# Nanobody replacements against a Lactobacillus gigeriorum PRD domain-containing protein

The target, a PRD domain-containing protein from Lactobacillus gigeriorum: MVLLLSKNAKDLLEKIHDSSLYLKVISFVQGLIDKNQLEPTEIQEKVLVNHLIEMVGRAKNGTALEEVDPVIFSNVSNSSLELADKVVKYIEKNIGKLSESEKYVLSIHFENMIIN

The starting nanobody (numbered sequentially, not by an antibody scheme): QVQLQESGGGLVQPGGSLRLSCAASGSIFFILTMGWYRQDPGKGRELVALIYIFGRPYYAGSVKGRFTISRDNAKNTVYLEMSSLKPEDTAVYYCNALAYLKGLSLGGFWGQGTQVTVSS

Predicted starting complex, target first:
């Protein structure tokens, strides 16, 4: 059974006044997961939802993701980077700019799903 | 905040073995990756081994087949089993973690390093 990111988001979004942009990004990412036949575990979905909520918040507020050592990303596959790039571009088109590191950090979430 | 505590470094002869440990403590929600890097004086840090918490390990070519990375999720601890050690493995070994804090913010953390010396 495919788990739904939106169900994992309920508790985290209850405290957000206007969650519509968050849900749009979560739905977009669910579409990528489905289209690419990824099978995240329940824990992987919860971690990804937490990360997406933070990404949307940073894009809305114009804040930058903390710098992370680029060596961490040296073994991330091109397919994971491409998925992350699509999400970053969707957020930048619809919400606001994100720092370069957002693609790389998000890609680890997709890499963990592919390796499953 | 998160602290990484390395242990297990030391002096060994060529062909010997060591086991490095790195325990993460603090206000941790979830650890996404842990790994080991090493640094020779005057050079940058190079990846030795990396483990995604839900995925398979990755190794640098120079250590593949000789080193094994593993983790204990209950202890938030990563291990590096080093065998068939060579003088070229001499370096300071640093633990690294990419983790979500309990406030849901993401951070990268480094240990203080542990010296491994392979010499006769």
């Amino acid at each position: 059974m495919v788990l739904l990111l939106s169900k994992n988001a309920k508790d985290l979004l209850e405290k957000i006044h206007d969650s519509s942009l968050y849900l749009k990004v979560i739905s977009f990412v669910q579409g990528l997961i489905d289209k690419n036949q990824l099978e995240p575990t329940e824990i992987q979905e919860k971690v990804l939802v937490n990360h997406l909520i933070e990404m949307v918040g940073r894009a809305k507020n114009g804040t930058a993701l903390e710098e992370v050592d680029p060596v961490i990303f040296s073994n991330v596959s091109n397919s994971s980077l491409e998925l992350a790039d699509k999400v970053v571009k969707y957020i930048e088109k619809n919400i606001g700019k994100l720092s370069e590191s957002e693609k790389y950090v998000l890609s680890i979430h997709f890499e963990n799903m592919i390796i499953n | 905040q998160v602290q990484l505590q390395e242990s297990g470094g030391g002096l060994v002869q060529p062909g010997g073995s060591l086991r490095l440990s790195c325990a993460a403590s603090g206000s941790i929600f979830f650890i996404l990756t842990m790994g080991w890097y090493r640094q020779d004086p005057g050079k940058g840090r190079e990846l030795v081994a990396l483990i995604y918490i839900f995925g398979r390990p990755y190794y640098a070519g120079s250590v593949k087949g000789r080193f094994t990375i593993s983790r204990d999720n209950a202890k938030n601890t990563v291990y590096l089993e080093m065998s068939s050690l060579k003088p070229e493995d001499t370096a300071v070994y640093y633990c690294n973690a990419l983790a979500y804090l309990k406030g849901l913010s993401l951070g990268g953390f480094w240990g203080q390093g542990t010296q491994v010396t392979v010499s006769s």

All structures and outcomes here were computed by predicting and comparing complexes, and none was measured.

## 1. Y52E/G107R

The binder's Tyr52, in CDR2, lay against target Ile108, Glu111, Asn112 and Ile115, while Gly107 in CDR3 grazed target Glu66. The mutant ranked lower than the starting design. It could not be placed reliably on the target, and either new charge might have been responsible.

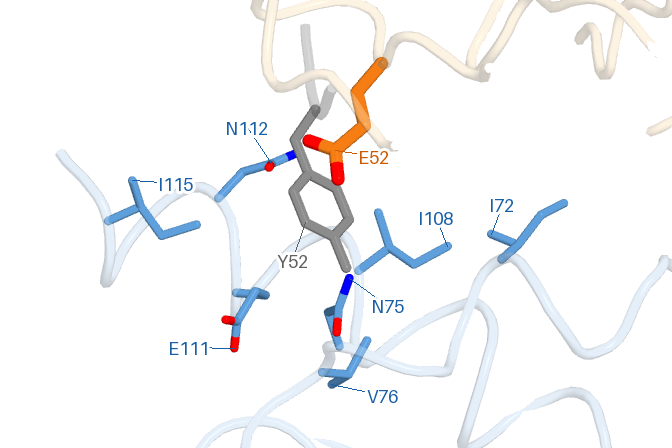
Y52E near target Ile108, Glu111, Asn112 and Ile115, with the old side chain gray, the new one orange and target residues blue. The close-ups each come from a single predicted structure, whose polar contacts are dashed; only those that persist from model to model count as bonds in the text.

## 2. R56K/Y58T

In CDR2, Arg56 rested on target Ile115 and Tyr58 on target Asn75. The ranking was essentially unchanged, so the starting design remained the current lead.

Lys56 only brushed Ile115, while Thr58 kept its contact with Asn75 and added a hydrogen bond. Elsewhere, the framework gained packing on target Val71 and Ile72, but binder Leu32 and Tyr52 lost some of theirs. These changes may have cancelled out.

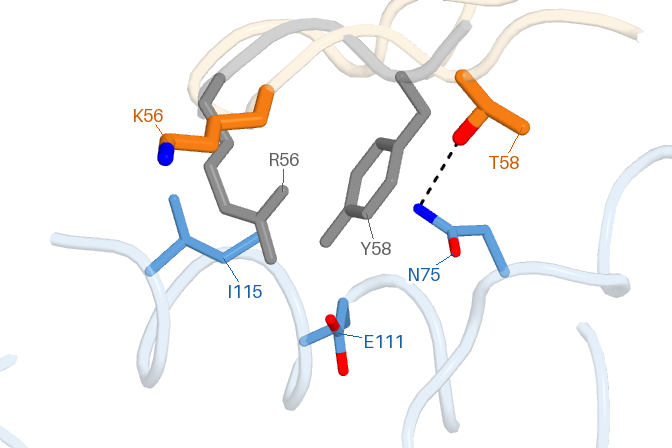
R56K and Y58T with target Asn75, Glu111 and Ile115.

## 3. F30L/L32I

In CDR1, Phe30 covered target Ile43 and Val47, and Leu32 touched target Ile108 and His109. This pair ranked lower, with no dependable binding arrangement. Both replacements were hydrophobic, which suggested that shape mattered at one or both sites.

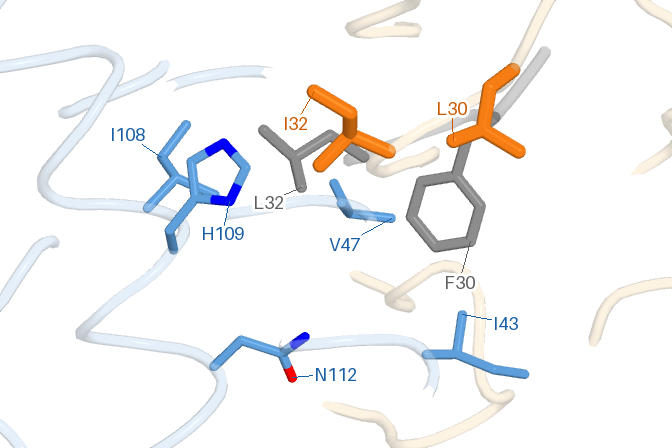
F30L and L32I beside target Ile43, Val47, Ile108 and His109.

## 4. Y52N

A small, neutral amide replaced the binder ring that lay on target Ile108, Glu111, Asn112 and Ile115. The mutant ranked about level with the current lead and was not kept.

The nanobody shifted, leaving its Asn52 just within reach of target Ile72. Some CDR1 contacts disappeared, but binder Phe29, Leu50 and Phe54 picked up target Ile43, Ile72 and Glu111, respectively. The shift may have compensated for the missing ring.

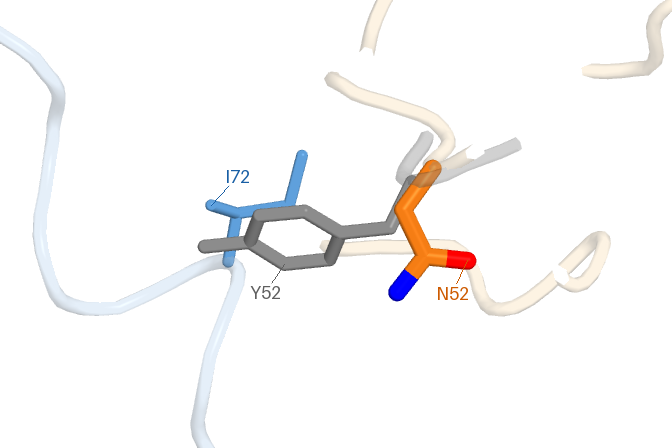
Y52N near target Ile72, with the old binder laid onto the new pose.

## 5. Y52I/Y100N

This mutant replaced binder Tyr52, on the patch around target Glu111, and Tyr100 in CDR3, which contacted target Val47 and hydrogen-bonded to target His51 and His109. It ranked lower, and no convincing complex emerged. With both rings gone at once, the loss could not be assigned to either.

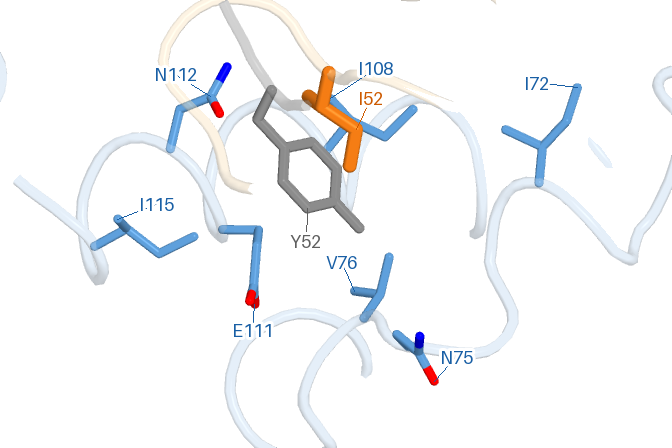
Y52I among target Ile108, Glu111, Asn112 and Ile115.

## 6. Y58K/Y100L

Lysine replaced binder Tyr58 beside target Asn75, and leucine replaced binder Tyr100 at target Val47, His51 and His109. The result was a lower rank and an uncertain placement. Leucine cannot hydrogen-bond to the histidines, a plausible cost, though the lysine could also have contributed.

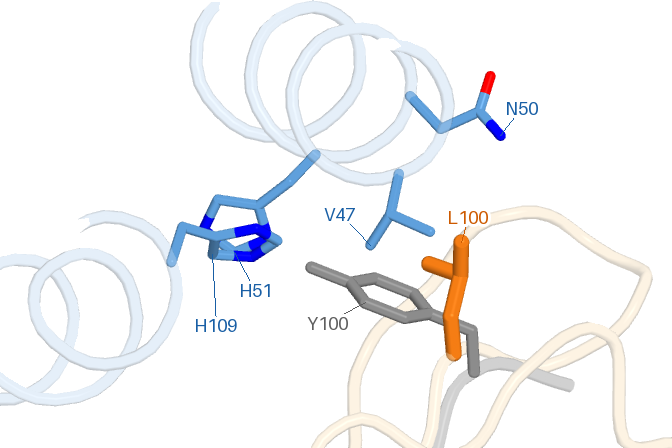
Y100L with target Val47, Asn50, His51 and His109.

## 7. Y52E

Here glutamate alone replaced binder Tyr52, the neighbor of target Ile108, Glu111, Asn112 and Ile115. The mutant ranked lower and had no reliable pose, so Y52E was harmful even without G107R. A carboxylate probably sat poorly near Glu111 and the nonpolar isoleucines.

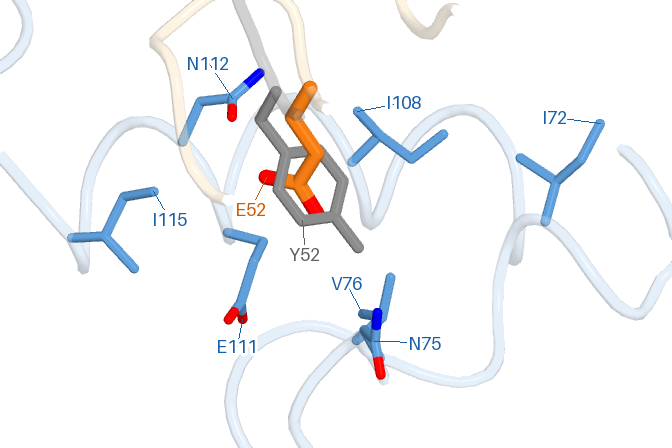
Y52E beside target Ile108, Glu111, Asn112 and Ile115.

## 8. G108N

The binder's Gly108, in CDR3, had no consistent contact with the target. With asparagine there, the design ranked higher and became the current lead.

Asn108 made no steady contact either. Binder Leu47 and Leu50 now met target Val71 and Ile72, while binder Tyr52 left target Glu111 and hydrogen-bonded to the Ile72 backbone. CDR1 lost packing on target Ile108 and His109. Replacing a flexible glycine might have restrained CDR3, but the contacts did not clearly explain the gain.

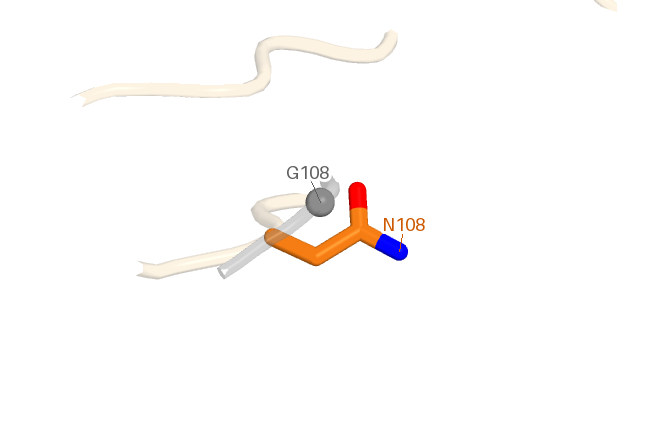
G108N, with no target residue close enough to be drawn.

## 9. F29W/Y52G

In the current lead, CDR1's Phe29 touched target Lys46 and Val47, while binder Tyr52 bonded to target Ile72 and leaned on target Asn75 and Val76. Replacing both lowered the rank. Trp29 retained only Val47, and Gly52 had no stable partner, so lost contact at either site could have accounted for the drop.

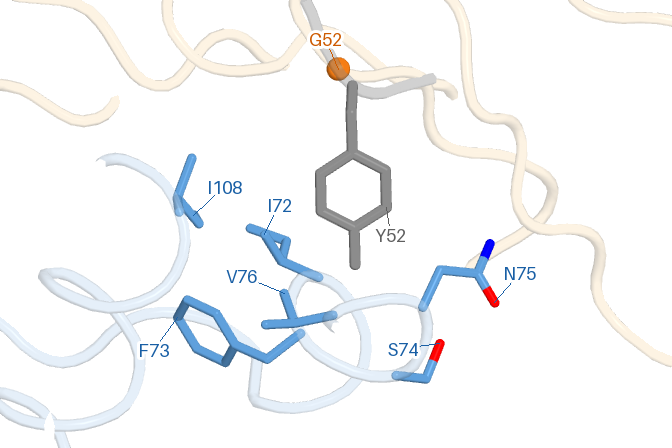
Y52G near target Ile72, Asn75 and Val76.

## 10. Y100N

Binder Tyr100 still sat against target Val47, His51 and His109, hydrogen-bonding to both histidines. The asparagine mutant ranked lower, and its position on the target was unresolved. This single replacement isolated the importance of Tyr100. Asparagine can form hydrogen bonds, but it probably lacked the reach and packing surface of the ring.

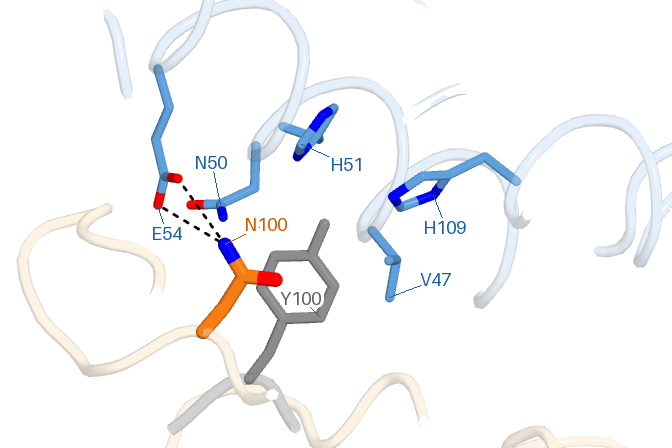
Y100N with target Val47, Asn50, His51, Glu54 and His109.

## 11. R56A/Y100F

Binder Arg56 formed a salt bridge with target Glu111 and a hydrogen bond to the backbone of target Asn75, while binder Tyr100 engaged the two target histidines. The mutant ranked below the current lead and gave no trustworthy complex. Phenylalanine kept the ring without its hydroxyl, which may have mattered, but losing the arginine was an equally possible cause.

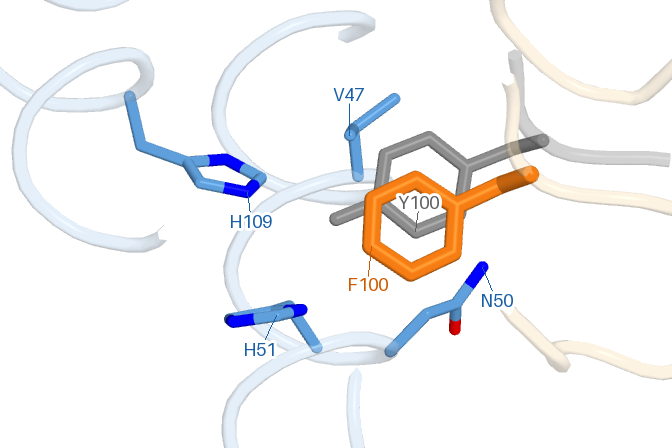
Y100F beside target Val47, His51 and His109.

## 12. F54N/Y58T

In CDR2, Phe54 lay across target Glu111, Asn112 and Ile115, and Tyr58 touched target Val71. The smaller, polar pair ranked higher and was carried forward with G108N.

Asn54 only skimmed target Ile115 and Asn116, and Thr58 settled against target Asn75. CDR1 recovered its packing on target Ile108 and His109, and binder Tyr37 reached target Ile72, while the contacts gained with G108N disappeared. A less bulky CDR2 may have let the nanobody seat better, although neither replacement was tested alone.

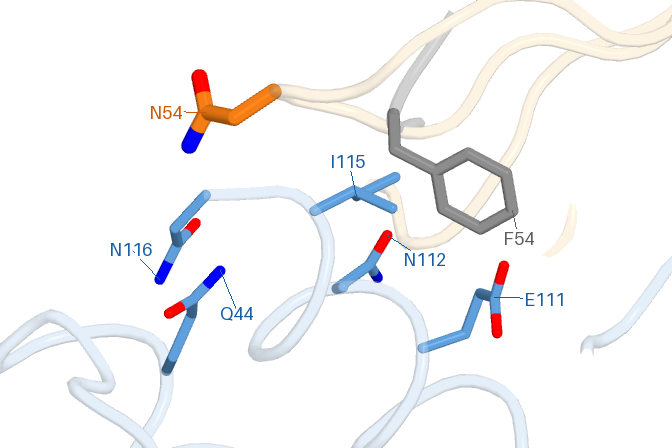
F54N with target Glu111, Asn112, Ile115 and Asn116.

## 13. F29Q/Y52I

Binder Phe29 now rested on target Val47, and binder Tyr52 was back on target Ile108, Glu111, Asn112 and Ile115. This combination ranked lower. Gln29 held no lasting contact, Ile52 scarcely reached target Ile72 and Asn112, and CDR1 lost packing on target Ile108 and His109. New contacts at target Ile72 and Asn75 apparently did not make up the difference.

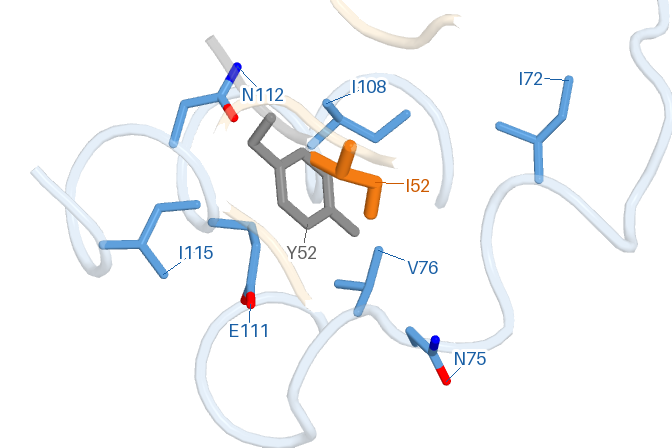
Y52I near target Ile72, Ile108, Glu111, Asn112 and Ile115.

## 14. L32Y

Binder Leu32 nestled against target Ile108 and His109, and its backbone hydrogen-bonded to target Asn112. With tyrosine, the design ranked far lower and could not be positioned with confidence. The site was probably too snug for a ring, and a strict shape requirement would also fit the earlier F30L/L32I result.

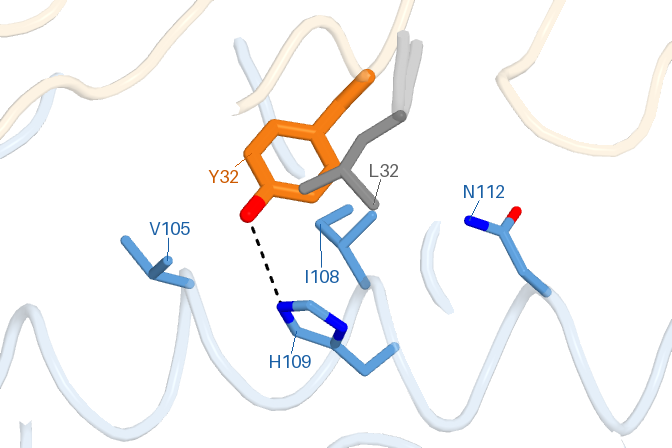
L32Y among target Val105, Ile108, His109 and Asn112.

## 15. Y52H

A smaller aromatic ring replaced binder Tyr52 on target Ile108, Glu111, Asn112 and Ile115. The mutant ranked lower. His52 made only glancing contact with target Asn75, and binder Thr33 and Asn96 lost target Ile108 and Ile72, respectively. Histidine seemingly neither filled the tyrosine's place nor brought the compensating contacts seen with asparagine.

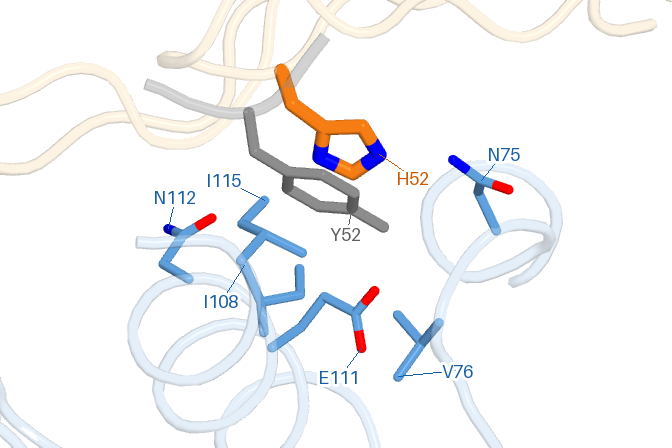
Y52H with target Asn75, Ile108, Glu111, Asn112 and Ile115.

## 16. F30Y/I53G

Binder Phe30 lay on target Ile43 and Val47, while Ile53 in CDR2 hardly touched target Asn112. The mutant ranked far higher and became the current lead.

Tyr30 kept the hydrophobic contacts and added hydrogen bonds to target Gln44 and Asn112. The Gly53 backbone also bonded to Asn112. Binder Asn54 gained packing on Asn112 and a bond to the backbone of target Ile114, and binder Leu47 met target Ser74. The hydroxyl probably satisfied nearby amides while glycine let CDR2 approach more closely, but their shares could not be separated.

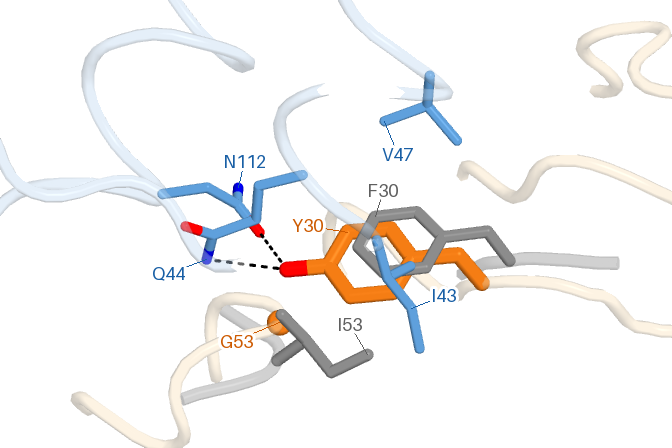
F30Y and I53G with target Ile43, Gln44, Val47 and Asn112.

## The final design and what the predictions favored

The best design carried F30Y/I53G/F54N/Y58T/G108N. It ranked far higher than the start and had a confidently predicted interface.

Its sequence: QVQLQESGGGLVQPGGSLRLSCAASGSIFYILTMGWYRQDPGKGRELVALIYGNGRPTYAGSVKGRFTISRDNAKNTVYLEMSSLKPEDTAVYYCNALAYLKGLSLGNFWGQGTQVTVSS

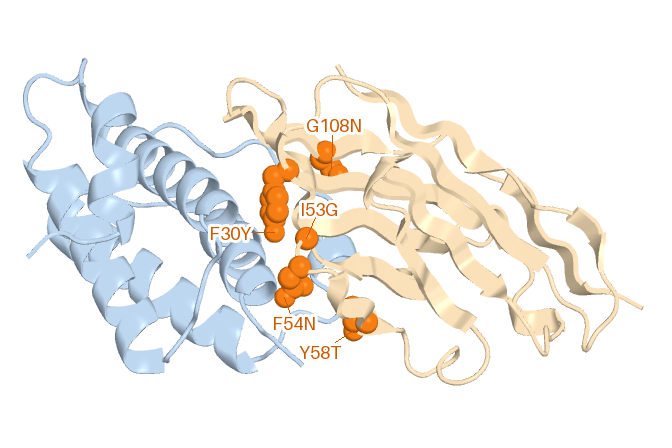
The whole final complex, with the target pale blue, the binder pale orange and side chains that differ from the start as orange spheres.

The predictions favored rings that combined packing with hydrogen bonding. Binder Tyr30 and Tyr100 both touched target Val47, with the first bonding to target Gln44 and Asn112 and the second to target His51 and His109. Leucine suited binder position 32, against target Ile108 and His109, while framework Tyr37 and Trp110 covered target Val71 and Ile72.

In CDR2, the favored combination was small residues at positions 53, 54 and 58, all introduced in pairs of replacements. Gly53 and Asn54 hydrogen-bonded to target Asn112, and Thr58 to target Asn75, while the retained Arg56 paired with target Glu111. Tyrosine remained the safest choice at binder position 52, where only asparagine held level, in a shifted pose.

The predictions argued most strongly against tyrosine at binder position 32, and also against glutamate or histidine at 52 and asparagine at 100. Every mutant that gave up Tyr100 ranked lower.